# A nanobody against a bacterial YdhG-like domain-containing protein

The target is a bacterial YdhG-like domain-containing protein: MGKIKNPQVAKVFNNYPSHLRQKLMLLRQLVLDVASEHKISDTLEETLKWGEPSYLTKTGSTVRIDWKSSAPEQYAMYFHCQTRLLDTFKELYSDKLKFEGNRAIIFHQDDEIPIDEVKHCILLSLTYHDRKHLTMLGI

The starting nanobody, numbered sequentially along its chain, is: QLQLVESGGGLVQAGGSMRLSCAASRNLGDYIMGWHRQAPGKQRELVAKIDSGSADYADSVKGRFTISRDNTKNTVYLQMNSLKVEDTAVYYCAADTSDGRIQYWGQGTQVTVSS

Here is the predicted structure of the unmutated complex.
Amino acid sequence: MGKIKNPQVAKVFNNYPSHLRQKLMLLRQLVLDVASEHKISDTLEETLKWGEPSYLTKTGSTVRIDWKSSAPEQYAMYFHCQTRLLDTFKELYSDKLKFEGNRAIIFHQDDEIPIDEVKHCILLSLTYHDRKHLTMLGI
Amino acid sequence: QLQLVESGGGLVQAGGSMRLSCAASRNLGDYIMGWHRQAPGKQRELVAKIDSGSADYADSVKGRFTISRDNTKNTVYLQMNSLKVEDTAVYYCAADTSDGRIQYWGQGTQVTVSS
């Protein structure tokens, strides 16, 4: 498991409630796993965007994760709405994943994370610019 | 090219109110937009953002600051109430791009809160 090297990101994770921190650390690990498995770790940057832990690659659209105290029993993975990534995600996984508009996959704190489905969504985002001209992002 | 121009900063006494404006050179209705601030000797930090109609705030400003957007004027606002000396900073407007990076920044406007 990779350590969080950016101290501002580490501070945000430390401020999450303990149970939600564990869930958000799992989402973080899925991002790292996808980058490693597809050999794009060298370009992966972990930083804050809009106060949220954010994962950028050379060829992708930024993936963000966060928990908001206004919805204390859920956490989310965010995607940029202009990419229309969630249109593809909804077509593939509406029976497994929950969405908020065109910007987020929503997870309830008590639910199991659908690992394979979430990793596929992460891959599509982290390789977005390689795929954006393809029908359904090349799936 | 997108340009963002902040206005409305200045000097205000603690407990007072101030409204910042950020005028965009074109319609940004679907962009994430918001405000960051940087106090002397500190790192730039998020103050507030608006994302598809959903507003989020830093804990230090919740209940005191309100972000809003007027798409007919291509303008985002930050209403700042109950100002504190620690709110003193240069305030920057920002907007996202399609890759989710914050790539458009205003030049900043100074807000100074005196006791």
């Amino acid at each position: 498991m990779g350590k969080i090297k950016n101290p501002q990101v580490a501070k945000v994770f430390n401020n999450y409630p303990s149970h939600l921190r564990q869930k958000l650390m799992l989402l973080r690990q899925l991002v790292l796993d996808v980058a490693s498995e597809h050999k794009i770790s060298d370009t992966l940057e972990e930083t804050l965007k809009w106060g949220e832990p954010s994962y950028l690659t050379k060829t992708g659209s930024t993936v963000r994760i966060d928990w908001k105290s206004s919805a204390p029993e859920q956490y989310a993975m965010y995607f940029h709405c202009q990419t229309r990534l969630l249109d593809t995600f909804k077509e593939l996984y509406s029976d497994k994943l929950k969405f908020e508009g065109n910007r987020a996959i929503i997870f309830h704190q008590d639910d199991e994370i659908p690992i394979d489905e979430v990793k596929h969504c992460i891959l599509l985002s982290l390789t977005y610019h390689d795929r954006k001209h393809l029908t359904m992002l090349g799936i | 090219q997108l340009q963002l121009v902040e206005s409305g900063g200045g000097l205000v006494q603690a407990g007072g109110s101030m409204r910042l404006s950020c005028a965009a050179s074109r319609n940004l209705g679907d962009y994430i937009m918001g405000w960051h601030r940087q106090a002397p000797g500190k790192q730039r930090e998020l103050v507030a953002k608006i994302d598809s109609g959903s507003a989020d705030y830093a804990d230090s400003v919740k209940g005191r600051f309100t972000i809003s957007r007027d798409n007919t004027k291509n303008t985002v606002y930050l209403q700042m109430n109950s100002l504190k000396v620690e709110d003193t900073a240069v305030y920057y407007c920002a907007a996202d791009t399609s890759d989710g990076r914050i790539q458009y920044w205003g030049q900043g406007t100074q807000v100074t809160v005196s006791s």

All structures and outcomes here are computed predictions, and none has been tested in the laboratory.

## Variant 1

The mutation p.Ser54Ile replaces a CDR2 serine that only grazes target Arg103. By the model, the variant is more likely to bind, and it becomes the baseline. Ile54 rests against target Glu100 and Arg103, probably covering the nonpolar stems of their side chains. Binder Asp56 also switches its salt bridge from target Lys68 to Arg103.

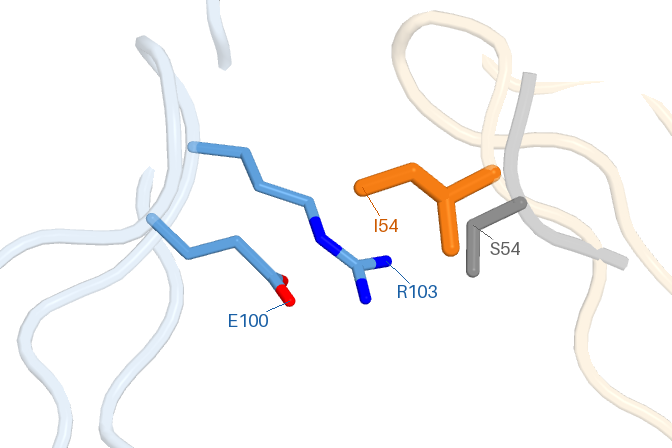
The p.Ser54Ile site, with the old side chain gray, the new one orange, and target Glu100 and Arg103 blue. Each close-up shows one of several predicted models, with close polar atoms joined by dashes; the discussion ignores those that don't recur across predictions.

## Variant 2

Here p.Gly34Phe in CDR1 and p.Ala95Leu in CDR3 enlarge two residues at the edge of target Trp50. Predicted binding becomes far less likely, and the baseline stays. No reliable complex emerges, perhaps because one or both bulky side chains lack room.

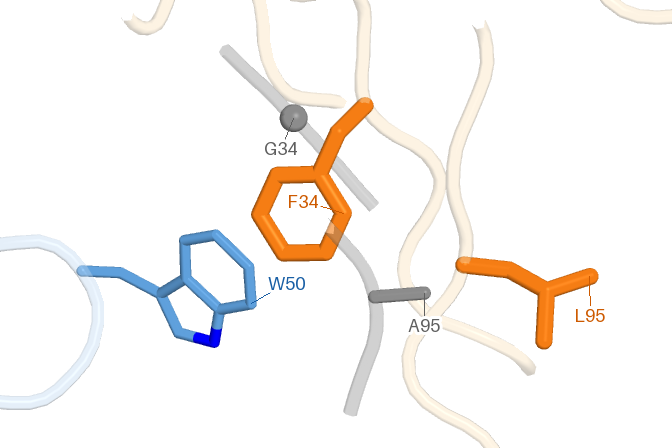
The p.Gly34Phe and p.Ala95Leu sites beside target Trp50.

## Variant 3

This variant pairs p.Ser52Asp in CDR2 with p.Asp96Glu in CDR3. Ser52 brushes target Cys81 and Arg103, while Asp96 lies against target Trp50 and His80 and hydrogen-bonds to both. The model finds binding far less likely and cannot place the nanobody with confidence. The longer acid may misalign those bonds, but neither mutation is isolated here.

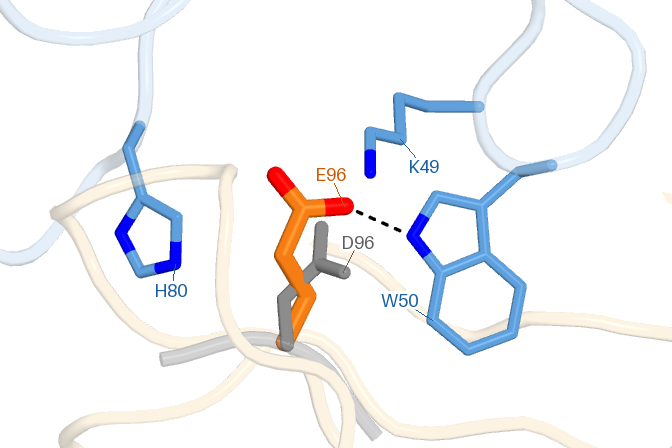
The p.Asp96Glu site with target Lys49, Trp50 and His80.

## Variant 4

Two acids lengthen through p.Asp30Glu in CDR1 and p.Asp56Glu in CDR2. Asp30 touches target Cys81 and Gln82, and Asp56 pairs with target Arg103. Modelled binding is about as likely as before, so the baseline stands. Glu56 adds a salt bridge to target Lys68 but remains near the like charge of target Glu52, while Glu30 loses target Gln82. The gains and losses may cancel.

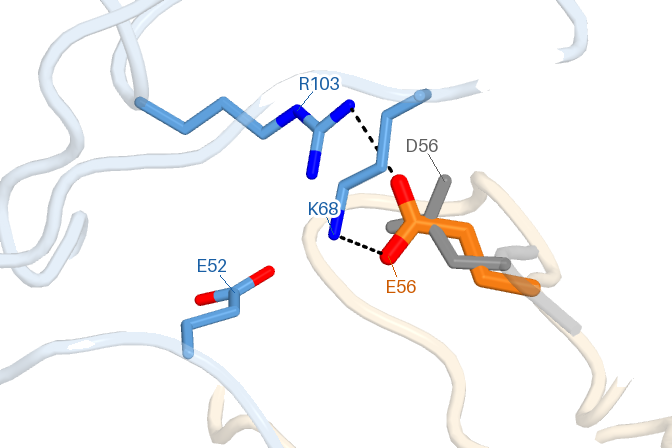
The p.Asp56Glu site with target Glu52, Lys68 and Arg103.

## Variant 5

In CDR2, p.Asp51Gly removes a side chain that forms salt bridges with target Arg64 and Arg103. The variant is predicted to be far less likely to bind and is dropped. With no dependable complex to inspect, the likely explanation is that these arginines need an acidic partner, though glycine may also loosen the loop.

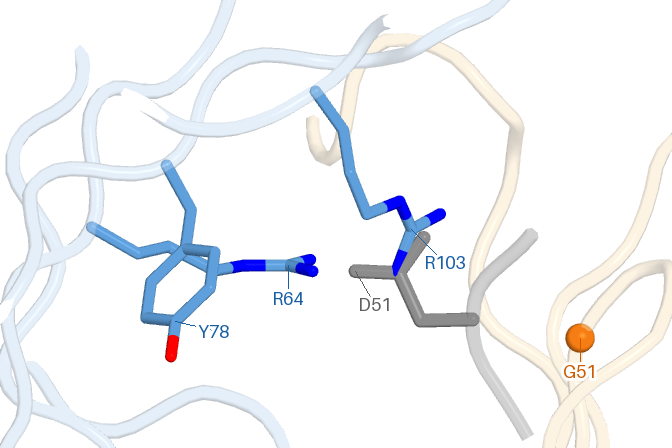
The p.Asp51Gly site with target Arg64, Tyr78 and Arg103.

## Variant 6

Next, p.Asp51Glu lengthens that same acid, and p.Ser98Tyr replaces a CDR3 serine lying against target Gln82. Binding is more likely by the model, and both mutations enter the baseline. Glu51 keeps both salt bridges, while Tyr98 reaches target Gln82, Thr83 and Tyr128. The ring's broader packing plausibly helps, although the two contributions cannot be separated.

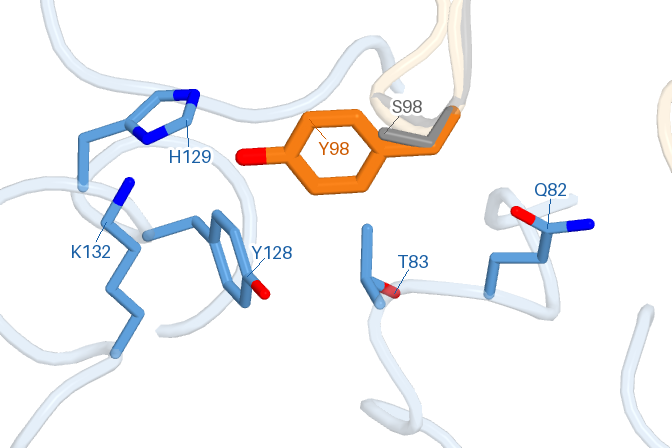
The p.Ser98Tyr site with target Gln82, Thr83, Tyr128 and His129.

## Variant 7

This variant combines p.Ile32Tyr, p.Lys49Ile, p.Glu51Trp and p.Ala95Tyr across the three CDRs. Binder Ile32 and Lys49 flank target Trp50, which Ala95 skims, while binder Lys49 and Glu51 pair with target Glu52 and the two arginines, respectively. The model rates binding far less likely and yields no trustworthy complex. Lost charge pairing and crowding around the tryptophan are both possible causes.

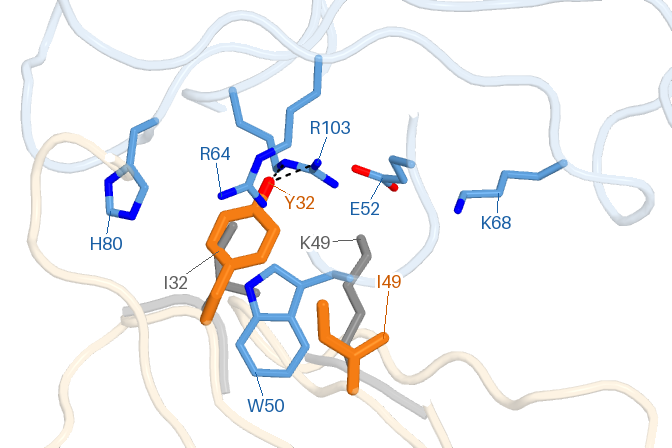
The p.Ile32Tyr and p.Lys49Ile sites with target Trp50, Glu52 and His80.

## Variant 8

Now p.Gly34Phe, on the fringe of target Trp50, accompanies p.Asp96Val, which replaces the acid bonded to target Trp50 and His80. Binding is far less likely in the prediction, and both are discarded. The nanobody's placement is uncertain, but valine cannot make side-chain hydrogen bonds, and phenylalanine may crowd the site.

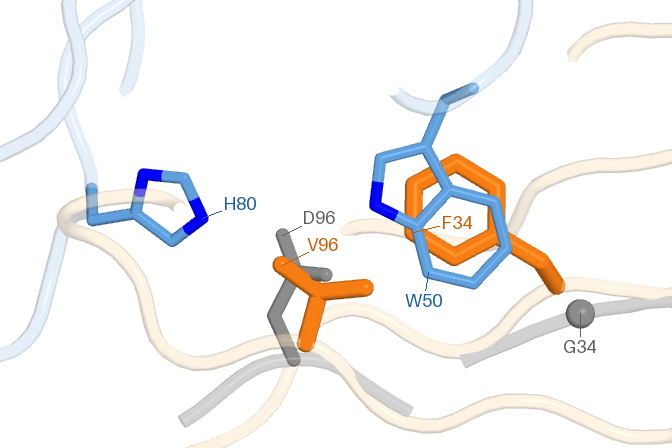
The p.Asp96Val and p.Gly34Phe mutations laid onto the baseline pose, with target Trp50 and His80.

## Variant 9

In CDR3, p.Gly100Leu replaces a glycine whose backbone bonds to target Thr62, and p.Arg101Tyr replaces an arginine contacting target Lys58 and His129. This pair is less likely to bind, by the model, and is not kept. Tyr101 meets target Leu56, but Leu100 finds no steady partner and binder Asp96 loses target His80. The new packing apparently fails to repay the lost polar contacts.

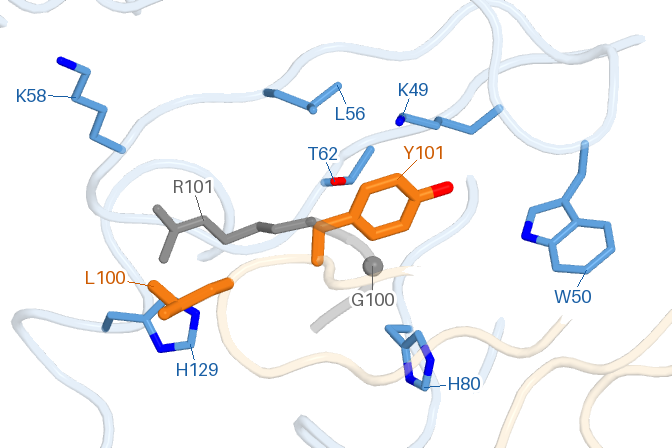
The p.Arg101Tyr and p.Gly100Leu sites with target Leu56, Lys58, Thr62 and His129.

## Variant 10

On its own, p.Asp96Glu extends the acid at target Trp50 and His80 by one methylene. The model makes binding less likely, so aspartate stays. Glu96 holds the tryptophan but loses the histidine, and neighbouring loop contacts rearrange. The shorter acid seems better spaced to engage both rings.

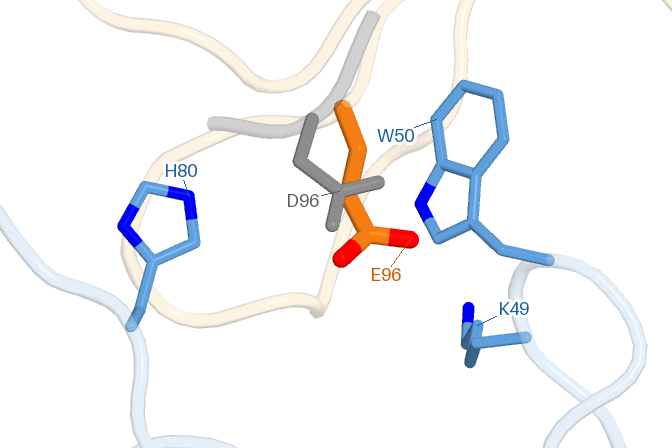
The p.Asp96Glu site among target Lys49, Trp50 and His80.

## Variant 11

Here p.Ser52Asp in CDR2 joins p.Asp99Asn, p.Gly100Asp and p.Arg101Met in CDR3. Ser52 has only glancing contacts, Asp99 engages target Ser61, Thr62 and His129, Gly100 bonds to target Thr62, and Arg101 reaches target Lys58 and His129. The combination is predicted to be more likely to bind and becomes the baseline.

Asp52 touches target Cys81 and bonds to the backbone of target Asn102. Asn99 largely disengages, but Asp100 bonds to both the side chain and backbone of target Thr62, and through its own backbone to target Lys49. Met101 settles against target Leu56. Hydrogen bonding beside a nonpolar contact may explain the gain, though no single mutation can claim it.

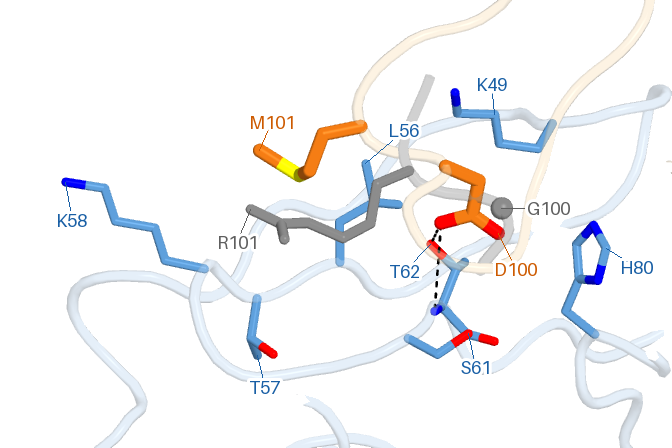
The p.Arg101Met and p.Gly100Asp sites with target Lys49, Leu56 and Thr62.

## Variant 12

The mutations are p.Tyr31Leu, p.Asp56Asn, p.Tyr98Phe and p.Asp100Ser. Tyr31 in CDR1 scarcely meets the target, Asp56 pairs with target Arg103, Tyr98 lies on target Gln82, Tyr128 and His129, and Asp100 bonds to target Thr62. By the model, binding is far less likely, and the baseline holds. Phe98 retains the ring's packing, but the salt bridge and threonine bonds vanish, suggesting that lost polar contacts matter.

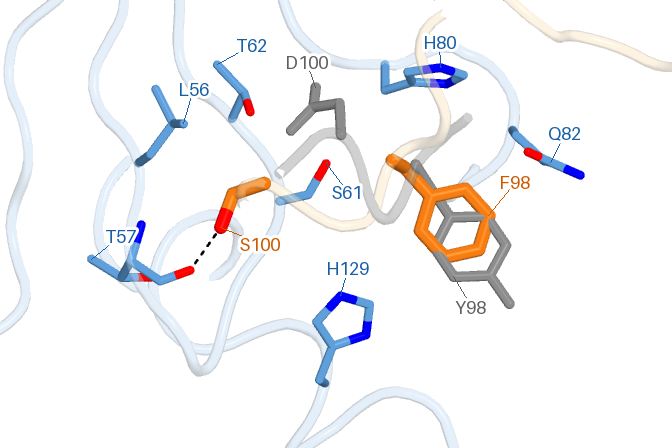
The p.Tyr98Phe and p.Asp100Ser sites with target Thr62, His80, Gln82 and His129.

## Variant 13

This variant carries p.Ile54Thr, p.Asp96Glu, p.Thr97Ser and p.Asn99Asp. Ile54 covers target Glu100 and Arg103, Asp96 and Thr97 bond to target His80, and Asn99 grazes target His129. The set is far less likely to bind in the model and is dropped. Glu96 gains a salt bridge to target Lys49 but keeps only a backbone bond to the histidine, which Ser97 hardly reaches. Thr54 loses target Glu100. These losses probably outweigh the new charge pair.

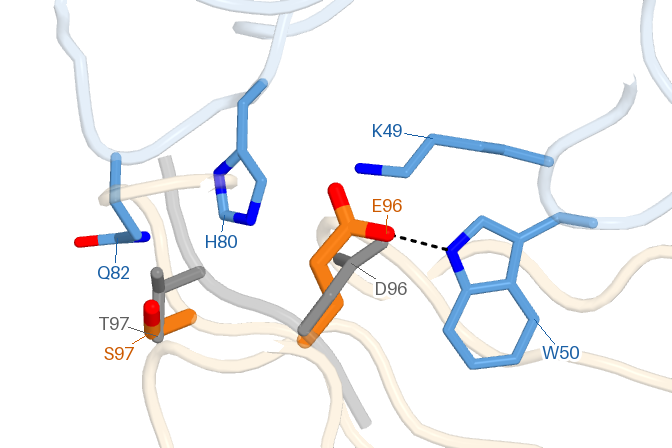
The p.Asp96Glu and p.Thr97Ser sites with target Lys49, Trp50 and His80.

## Variant 14

In CDR2, p.Lys49Leu replaces a lysine that lies on target Trp50 and pairs with target Glu52, close to the positive target residues Arg64, Lys68 and Arg103. Predicted binding is far less likely, so lysine stays. Leu49 preserves the tryptophan contact but loses the salt bridge, and binder Asp96 trades a hydrogen bond to target His80 for pairing with target Lys49. The binder lysine's charge appears worth any nearby repulsion.

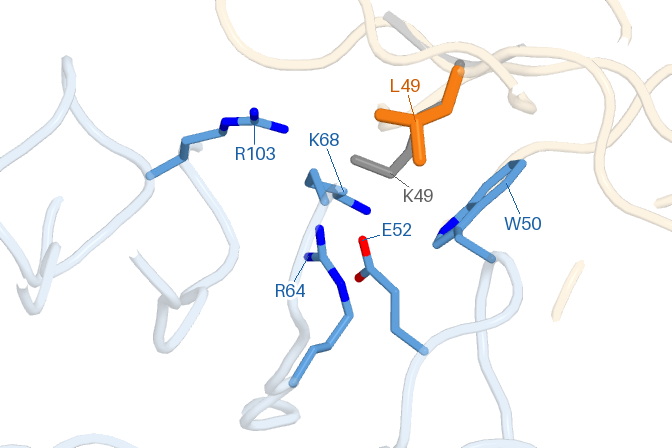
The p.Lys49Leu site with target Trp50, Glu52, Arg64, Lys68 and Arg103.

## Variant 15

Here p.Met33Phe alters a CDR1 residue that skims target Trp50, and p.Glu51Asp shortens the acid at target Arg64 and Arg103. The model judges binding less likely, and neither is kept. Phe33 remains peripheral and Asp51 retains both salt bridges, so the contacts do not explain the decline.

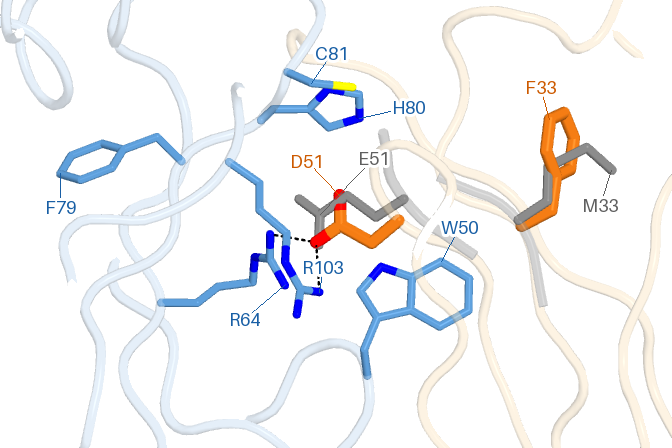
The p.Glu51Asp and p.Met33Phe sites with target Trp50, Arg64 and Arg103.

## Variant 16

This variant introduces p.Asp30Gly, p.Asp96Glu, p.Thr97Asp and p.Asp100Thr. Asp30 touches target Gln82, Asp96 and Thr97 bond to target His80, and Asp100 holds target Thr62. Binding is less likely by the model, leaving the baseline unchanged. Bonding to the histidine thins, Thr100 has no lasting contact, and binder Tyr98 loses its backbone bonds. New bonds from binder Asn99 to target His129 and Lys132 seemingly cannot compensate.

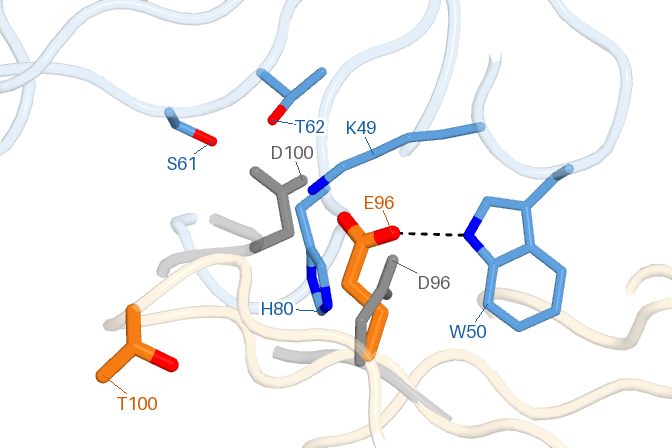
The p.Asp96Glu and p.Asp100Thr sites with target Trp50, Thr62 and His80.

## What the target wants from a binder

The best design is variant 11, predicted to be far more likely to bind than the start. It carries p.Asp51Glu, p.Ser52Asp, p.Ser54Ile, p.Ser98Tyr, p.Asp99Asn, p.Gly100Asp and p.Arg101Met.

Its sequence is: QLQLVESGGGLVQAGGSMRLSCAASRNLGDYIMGWHRQAPGKQRELVAKIEDGIADYADSVKGRFTISRDNTKNTVYLQMNSLKVEDTAVYYCAADTYNDMIQYWGQGTQVTVSS

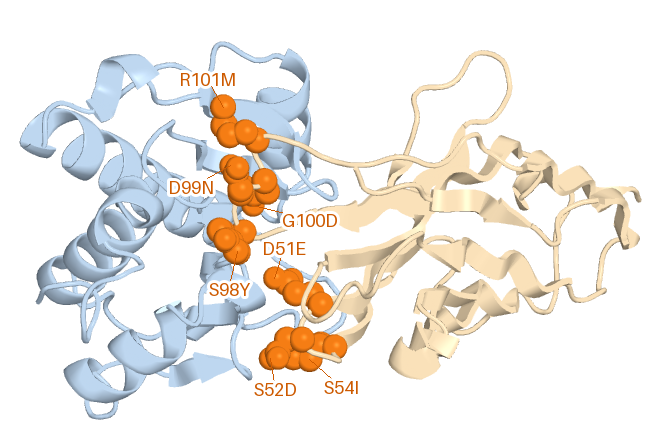
The whole final complex, with the target pale blue, the binder pale orange and the mutated side chains as orange spheres.

The predictions favor a binder that surrounds target Trp50 with Ile32, His36, Leu46 and Lys49, and uses a short acid at 96 to bond to target Trp50 and His80. In CDR2, they favor lysine at 49 for target Glu52, an acid at 51 for target Arg64 and Arg103, and nonpolar isoleucine at 54. Tyrosine at 98, aspartates at 52 and 100, and methionine at 101 are supported only in combination.

The predictions argue against removing the charge at binder position 49 or 51 and against lengthening Asp96. Bulky residues at 34 and 95 also look risky, although they appear only alongside other mutations.